# Tuning a nanobody against a BTB domain-containing protein

The target is a BTB domain-containing protein from *Angiostrongylus costaricensis*, possibly just one of its domains: MLIFIHSGSILLQDLTTKDISDVIQLAEKYGIPAIKTLCEQNLISRVSPTNIIEYLEFADFHQANYLYEYCFDYVTENRCEVLDTEPWAALTARNPRLSTSMLERIIRSDLSLHQ

The starting nanobody, numbered sequentially along its chain: QVQLVESGGALVQPGGSLRLSCAASGFTVSTYNMRWYRQAPGKEREWVAGMHRIFGVTSYEDSVKGRFTISRDDARNTVYLQMNSLKPEDTAVYYCNVYYSRHYWGQGTQVTVSS

This is the structural model for those sequences.
Amino acid sequence: MLIFIHSGSILLQDLTTKDISDVIQLAEKYGIPAIKTLCEQNLISRVSPTNIIEYLEFADFHQANYLYEYCFDYVTENRCEVLDTEPWAALTARNPRLSTSMLERIIRSDLSLHQ
Amino acid sequence: QVQLVESGGALVQPGGSLRLSCAASGFTVSTYNMRWYRQAPGKEREWVAGMHRIFGVTSYEDSVKGRFTISRDDARNTVYLQMNSLKPEDTAVYYCNVYYSRHYWGQGTQVTVSS
Repeated sequence: MLIFIHSGSILLQDLTTKDISDVIQLAEKYGIPAIKTLCEQNLISRVSPTNIIEYLEFADFHQANYLYEYCFDYVTENRCEVLDTEPWAALTARNPRLSTSMLERIIRSDLSLHQ
Repeated sequence: QVQLVESGGALVQPGGSLRLSCAASGFTVSTYNMRWYRQAPGKEREWVAGMHRIFGVTSYEDSVKGRFTISRDDARNTVYLQMNSLKPEDTAVYYCNVYYSRHYWGQGTQVTVSS
């Protein structure tokens, strides 16, 4: 465990998101928040147009706040490219609470500019 | 009220160094994504470097990697671009940028690298 944690960033590079999900669950079970943070840092380095929706759902499921905030910024700044896509439509169909909360937050951010 | 003021542009010889500053007001630089762009005569504005609010992750355009470093001073609410090993193709007006519900830009600062 300690040797694995000490060198964990190297090992995370080859892991799937499913594997990283398992690592986060173990980190939460044993109360080692640093491991969850390393997992979030690793996933942040992978964010791309092709995985943004998957990573947003991952962040919501795990309550992974750093990854969630990174994905929120990505969607906010690239909204035309993200919101008009099949992956976004599929997200809205299977998890309307998440898609709605993202859109509401974007809109509230825009409205606060006018006050 | 959001304001960005760039400074530090100068005429320098090839191989020289220069540090640009971006003094920000109306928001806290550490809580937003900060970026440097540049625009050479007759060219479109291009991204140079960025510092993300999540973990302070830095990123760089390929032609400046290893030569330019973005940093910030939270006490002064200022972002810096340290430019080393300057080349004539680095000649441009350099702009600071923040996304705060929309993109805000400074007035720019001229960097000229004489061949």

Every structure and verdict on binding here comes from computation, not experiment.

## Mutant 1

The nanobody gets N to D at position 33 and R to L at 53. N33, in CDR1, hydrogen-bonds to the target's D73 and E77. R53, in CDR2, forms salt bridges with the target's E69 and D73.

The mutant ranks far lower than the start, with no reliable docked structure. Adding a negative charge and removing a positive one probably both clash with this acidic patch.

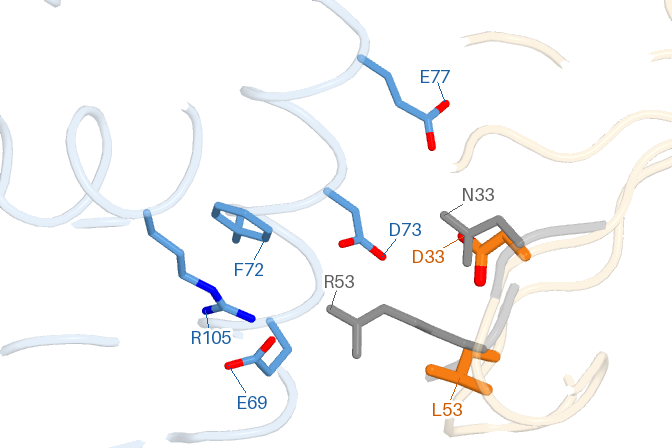
R53L and N33D laid onto the earlier pose near E69, D73 and E77, with old side chains gray, new ones orange and target residues blue. Each close-up shows one of several predicted models, with close polar atoms joined by dashes; the description keeps to bonds found in a majority of the models.

## Mutant 2

Next come F to L at position 55 and Y to W at 99. F55 lies against the target's T37, Q41, I44 and Y66. Y99, in CDR3, rests on the target's T76 and E77 and hydrogen-bonds to R79.

This pair ranks higher and becomes the working design. L55 keeps Q41 and Y66, while the binder's V57 now reaches I44. W99 gives up the R79 bond, but its broader ring may cover T76 and E77 better. Either mutation could supply the gain.

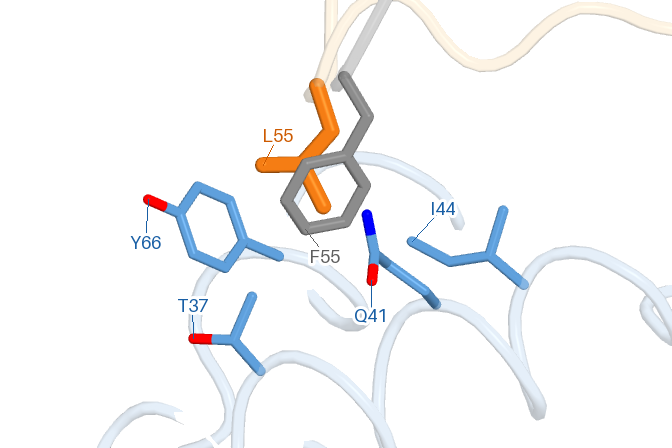
F55L beside target T37, Q41, I44 and Y66.

## Mutant 3

This one combines R to Y at position 35, R to L at 53, I to L at 54 and V to T at 57. The arginines pair with the target's acids, R35 with E77 and R53 with E69 and D73. I54 nestles against Y66, E69 and Y70, and V57 against I44.

It ranks far below the working design, and its placement is uncertain. Losing both arginines is the likeliest cause.

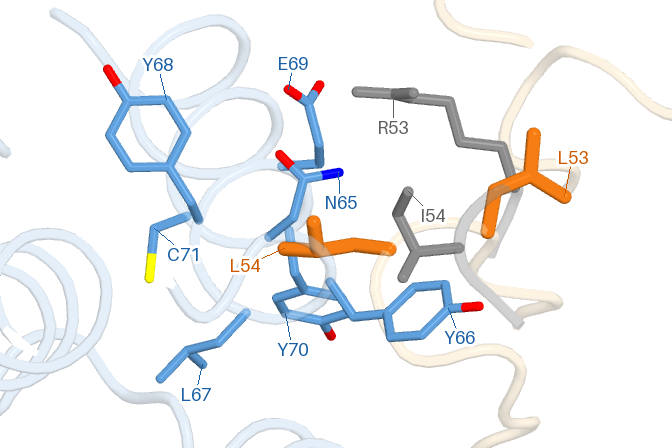
I54L and R53L overlaid on the earlier pose near target Y66, E69 and Y70.

## Mutant 4

The mutations are V to T at position 57 and S to H at 101, whose original side chains touch the target's I44 and L113, respectively.

The result ranks much lower, without a dependable pose. Threonine may lose a useful nonpolar contact, or histidine may fit poorly, but neither is tested alone.

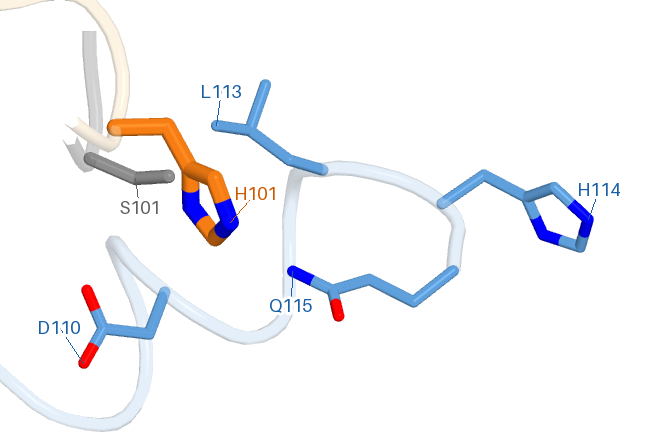
S101H near target D110, L113 and H114.

## Mutant 5

Here we have L to F at position 55 and V to R at 57. L55 contacts the target's Q41 and Y66, and V57 contacts I44.

The ranking is about level, so the working design stays. F55 regains T37 and I44, while R57 lies against S45. Position 55 seems to accept either hydrophobic residue, though the mutations could be offsetting each other.

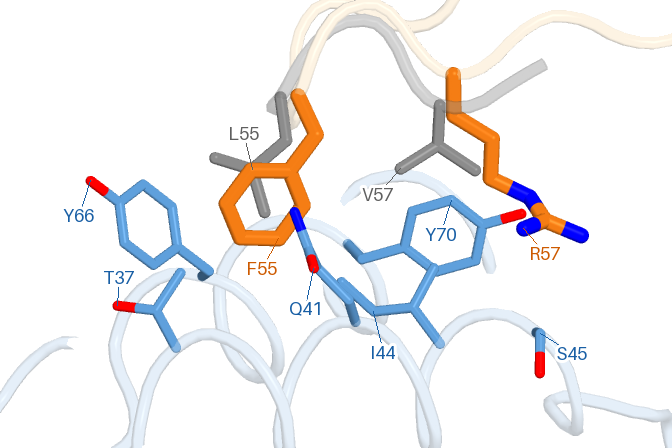
L55F and V57R with target T37, Q41, I44, S45 and Y66.

## Mutant 6

This mutant carries N to G at position 33, R to L at 53, I to L at 54 and S to R at 101. N33 and R53 bond to the target's acidic patch, I54 sits against Y66, E69 and Y70, and S101 touches L113.

It ranks far lower and cannot be placed with confidence. Stripping the polar side chains from 33 and 53 plausibly leaves the target's acids short of partners.

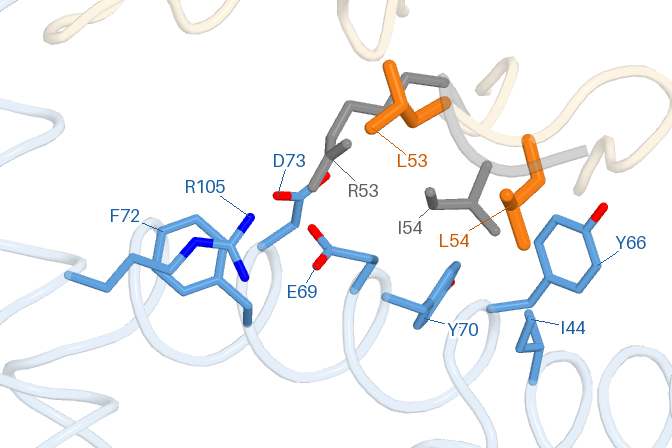
R53L and I54L superimposed on the earlier pose beside target Y66, E69, Y70 and D73.

## Mutant 7

Now T to S at position 31 joins L to G at 55, W to Y at 99 and Y to A at 100. T31 has no consistent partner. L55 meets the target's Q41 and Y66, W99 meets T76 and E77, and Y100 meets L113.

The combination ranks far lower. Y99 hydrogen-bonds to R79 and the T76 backbone, and A100 still touches L113, but G55 only grazes Y66. The binder's H52 and R53 also lose some contact with the acidic patch, so removing the leucine may loosen CDR2 as a whole.

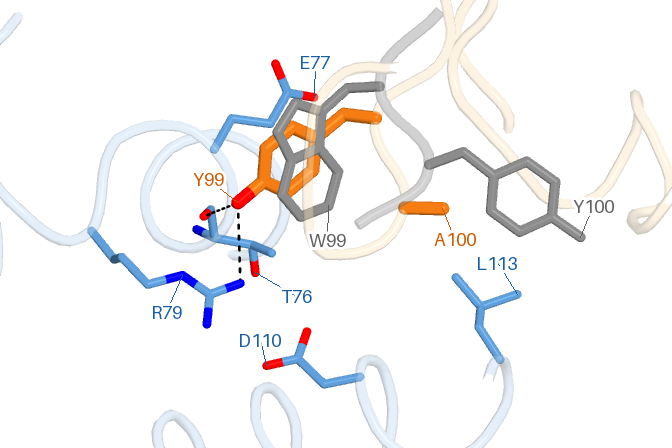
W99Y and Y100A near target T76, E77, R79 and L113.

## Mutant 8

The pair here is I to W at position 54 and W to K at 99. I54 fits against the target's Y66, E69 and Y70, while W99 covers T76 and E77.

The mutant ranks much lower, with no trustworthy pose. Tryptophan may be too bulky at 54, and lysine, though attractive to an acid, lacks the flat ring at 99.

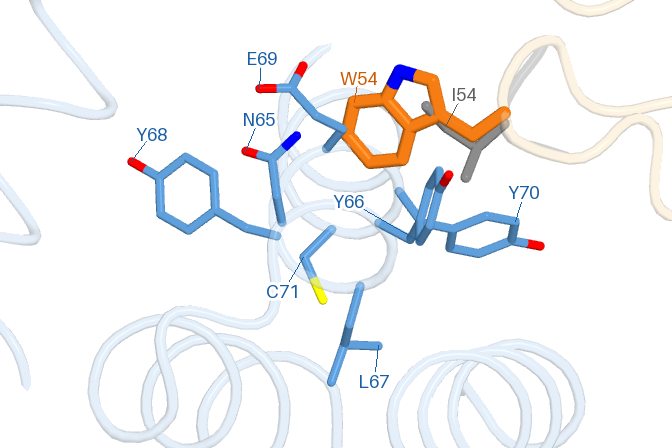
I54W laid onto the earlier pose by target Y66, E69 and Y70.

## Mutant 9

This set is N to L at position 33, R to A at 35, H to W at 52 and I to K at 54. Between them, N33, R35 and H52 bond to the target's D73 and E77. H52 and I54 both touch Y70.

Its rank is far lower and its docking unresolved. The mutations remove polar partners for the acids and add bulk and charge near Y70, any of which could hurt.

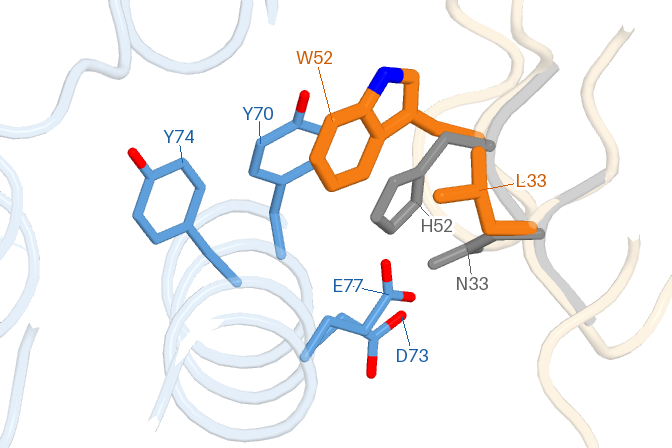
H52W and N33L overlaid on the earlier pose near target Y70, D73 and E77.

## Mutant 10

We try V to Y at position 57 and Y to W at 100. V57 touches the target's I44, and Y100 touches L113.

This ranks far beneath the working design, with no convincing complex. Both replacements are larger, so crowding is possible, but the contacts do not settle it.

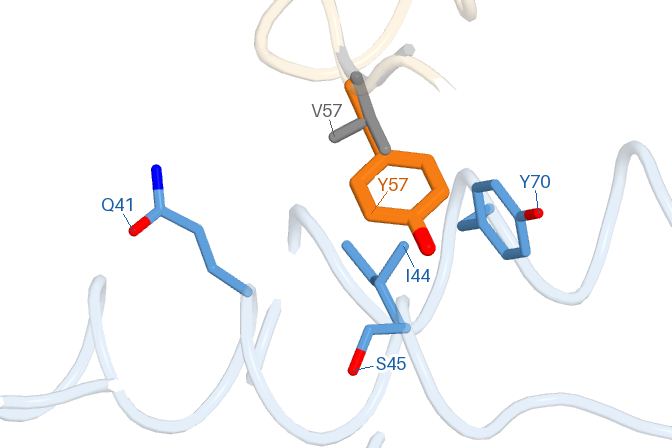
V57Y beside target Q41, I44, S45 and Y70.

## Mutant 11

H to F at position 52 comes with a run in CDR3: S to R at 101, R to P at 102 and H to Y at 103. H52 touches the target's Y70 and hydrogen-bonds to D73, and S101 touches L113. R102 and H103 make no lasting contact.

The mutant ranks far higher and becomes the working design. F52 sits against I44 and Y70. R101 forms a salt bridge with D110 and hydrogen-bonds to S109, while Y103 rests on E77 and bonds to its backbone. P102 has no steady partner but may stiffen the loop.

Elsewhere in the binder, R35 gains a hydrogen bond to Y70, I54 reaches I44 and V57 reaches Q41. Y100 leaves L113, and R53 loses a bond to the E69 backbone. A fuller hydrophobic cluster and new CDR3 anchors likely contribute, though no single mutation can claim the gain.

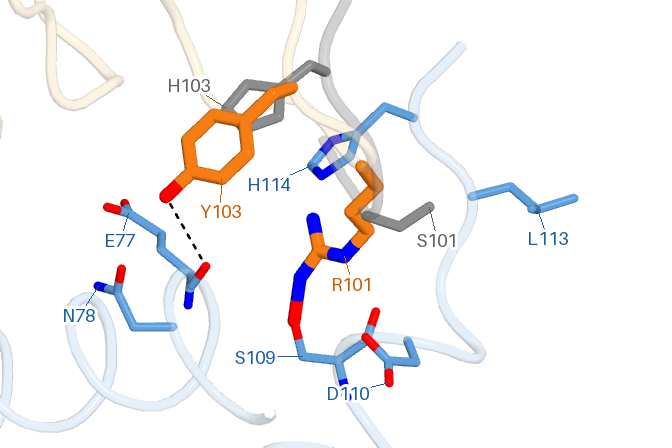
S101R and H103Y with target E77, S109 and D110.

## Mutant 12

The mutations are F to L at position 52 and Y to K at 100. F52 spans the target's I44 and Y70, while Y100 now has no regular partner.

A much lower rank follows. K100 reaches L113, but L52 keeps only Y70. Despite some new contacts, the binder's I54 loses I44, N33 loses its bond to E77, and R35 its bond to Y70. The phenyl ring may be what holds this cluster in place.

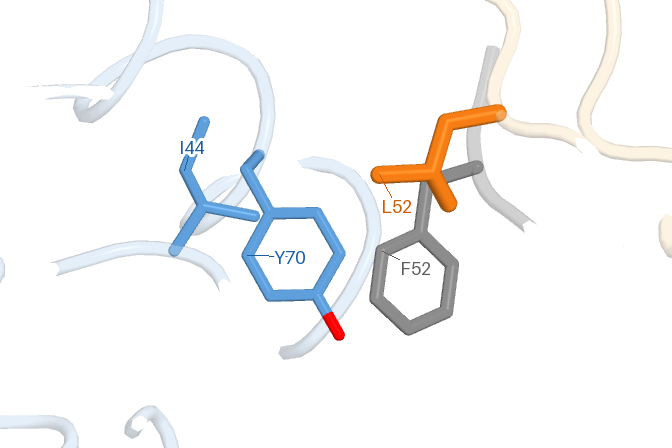
F52L next to target I44 and Y70.

## Mutant 13

This one has G to T at position 26, F to I at 52, L to G at 55 and Y to H at 100. F52 contacts the target's I44 and Y70, and L55 contacts Q41 and Y66. G26 and Y100 have no stable contacts.

It ranks far lower, and no clear pose emerges. Shrinking both 52 and 55 probably hollows out the hydrophobic cluster.

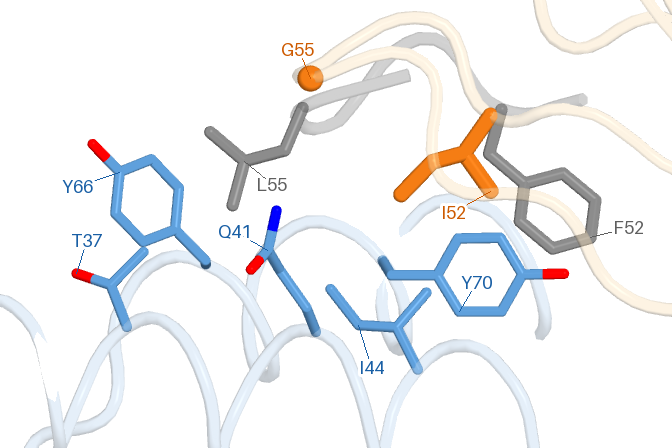
F52I and L55G laid onto the earlier pose near target Q41, I44, Y66 and Y70.

## Mutant 14

In CDR2 we make V to F at position 57 and T to N at 58. V57 now tucks against the target's Q41, I44 and S45, while T58 only brushes S45.

The pair ranks much lower, with its position on the target in doubt. As in mutant 10, a rigid ring at 57 may not fit where a flexible arginine could earlier.

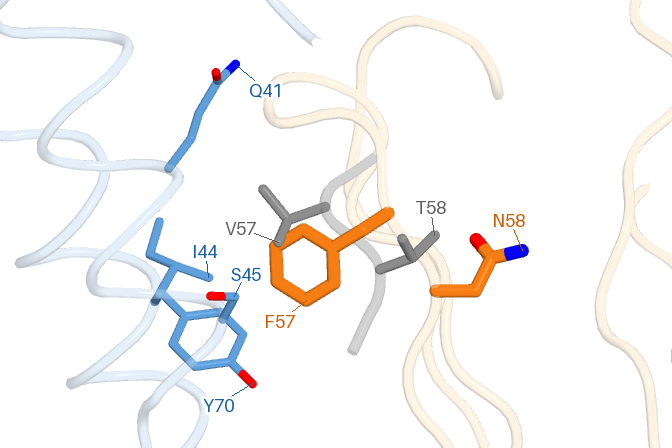
V57F and T58N by target Q41, I44 and S45.

## Mutant 15

Here Y to K at position 32 accompanies R to F at 35, L to R at 55 and Y to K at 100. R35 bonds to the target's Y70 and E77, and L55 leans on Q41 and Y66. Neither binder tyrosine has a steady contact.

The mutant ranks far lower and lacks a credible pose. Extra positive charge elsewhere apparently cannot make up for losing the R35 salt bridge and the nonpolar L55.

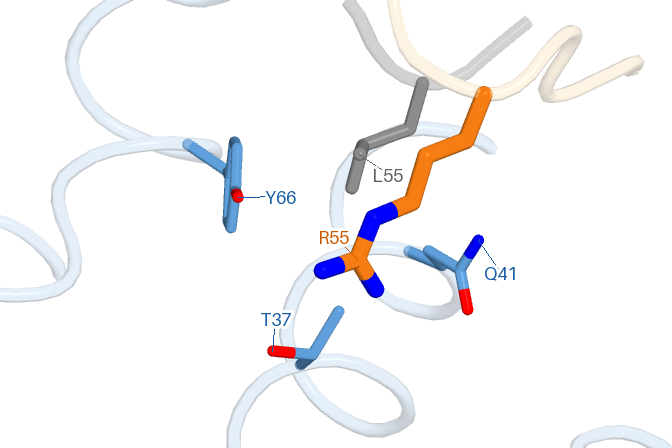
L55R overlaid on the earlier pose near target T37, Q41 and Y66.

## Mutant 16

This mutant combines N to R at position 33, F to Y at 52, L to H at 55 and S to G at 59. N33 bonds to the target's D73 and E77, and S59 to the S45 backbone. F52 touches I44 and Y70, and L55 touches Q41 and Y66.

It too ranks far lower, without a reliable pose. Arginine may be too long at 33, and the changes at 52 and 55 bring polar groups into the hydrophobic cluster.

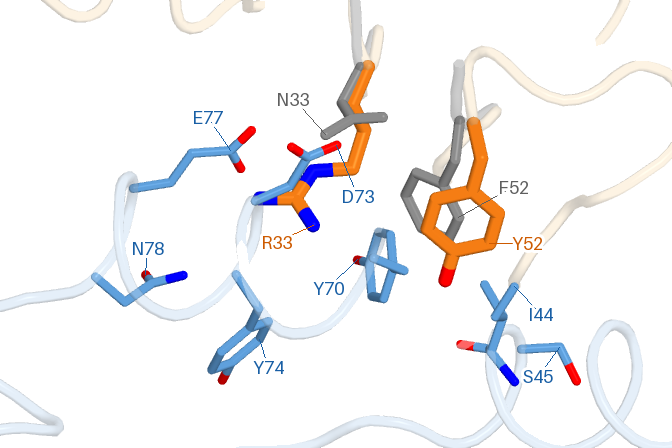
N33R and F52Y superimposed on the earlier pose near target I44, Y70, D73 and E77.

## What this target wants

The best design is mutant 11, which keeps the mutations of mutant 2, ranks far higher than the start and has a confidently predicted interface: QVQLVESGGALVQPGGSLRLSCAASGFTVSTYNMRWYRQAPGKEREWVAGMFRILGVTSYEDSVKGRFTISRDDARNTVYLQMNSLKPEDTAVYYCNVWYRPYYWGQGTQVTVSS

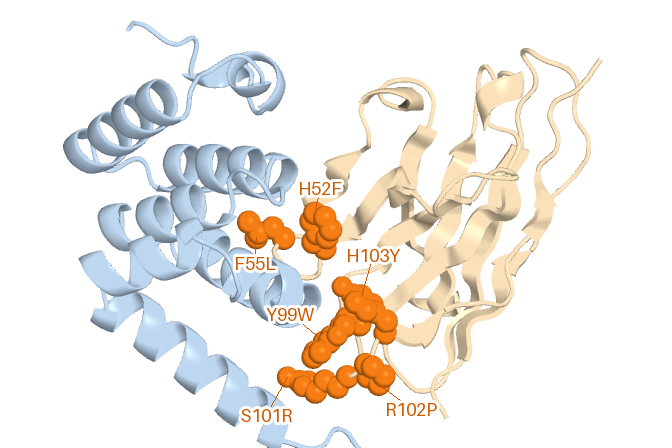
The whole final complex, with the target pale blue, the binder pale orange and side chains that differ from the start as orange spheres.

The predictions favor matching partners for the target's acids: binder R53 for E69 and D73, R35 for E77, and a small hydrogen-bonding N33 between D73 and E77. Every mutant that replaces one of these ranks far lower, though always alongside other mutations.

Against the target's Q41, I44, Y66 and Y70, they favor a snug nonpolar CDR2, with F52, I54, leucine or phenylalanine at 55, and V57. Nearby, S59 bonds to the target's S45. In CDR3, the preferred arrangement has W99 and Y103 against the target's E77, with R101 reaching S109 and D110 and a proline at 102.

The changes to avoid, judging from these combined mutations, are removing the acids' partners, shrinking 52, putting glycine or a polar residue at 55, and forcing aromatic rings into 54 or 57.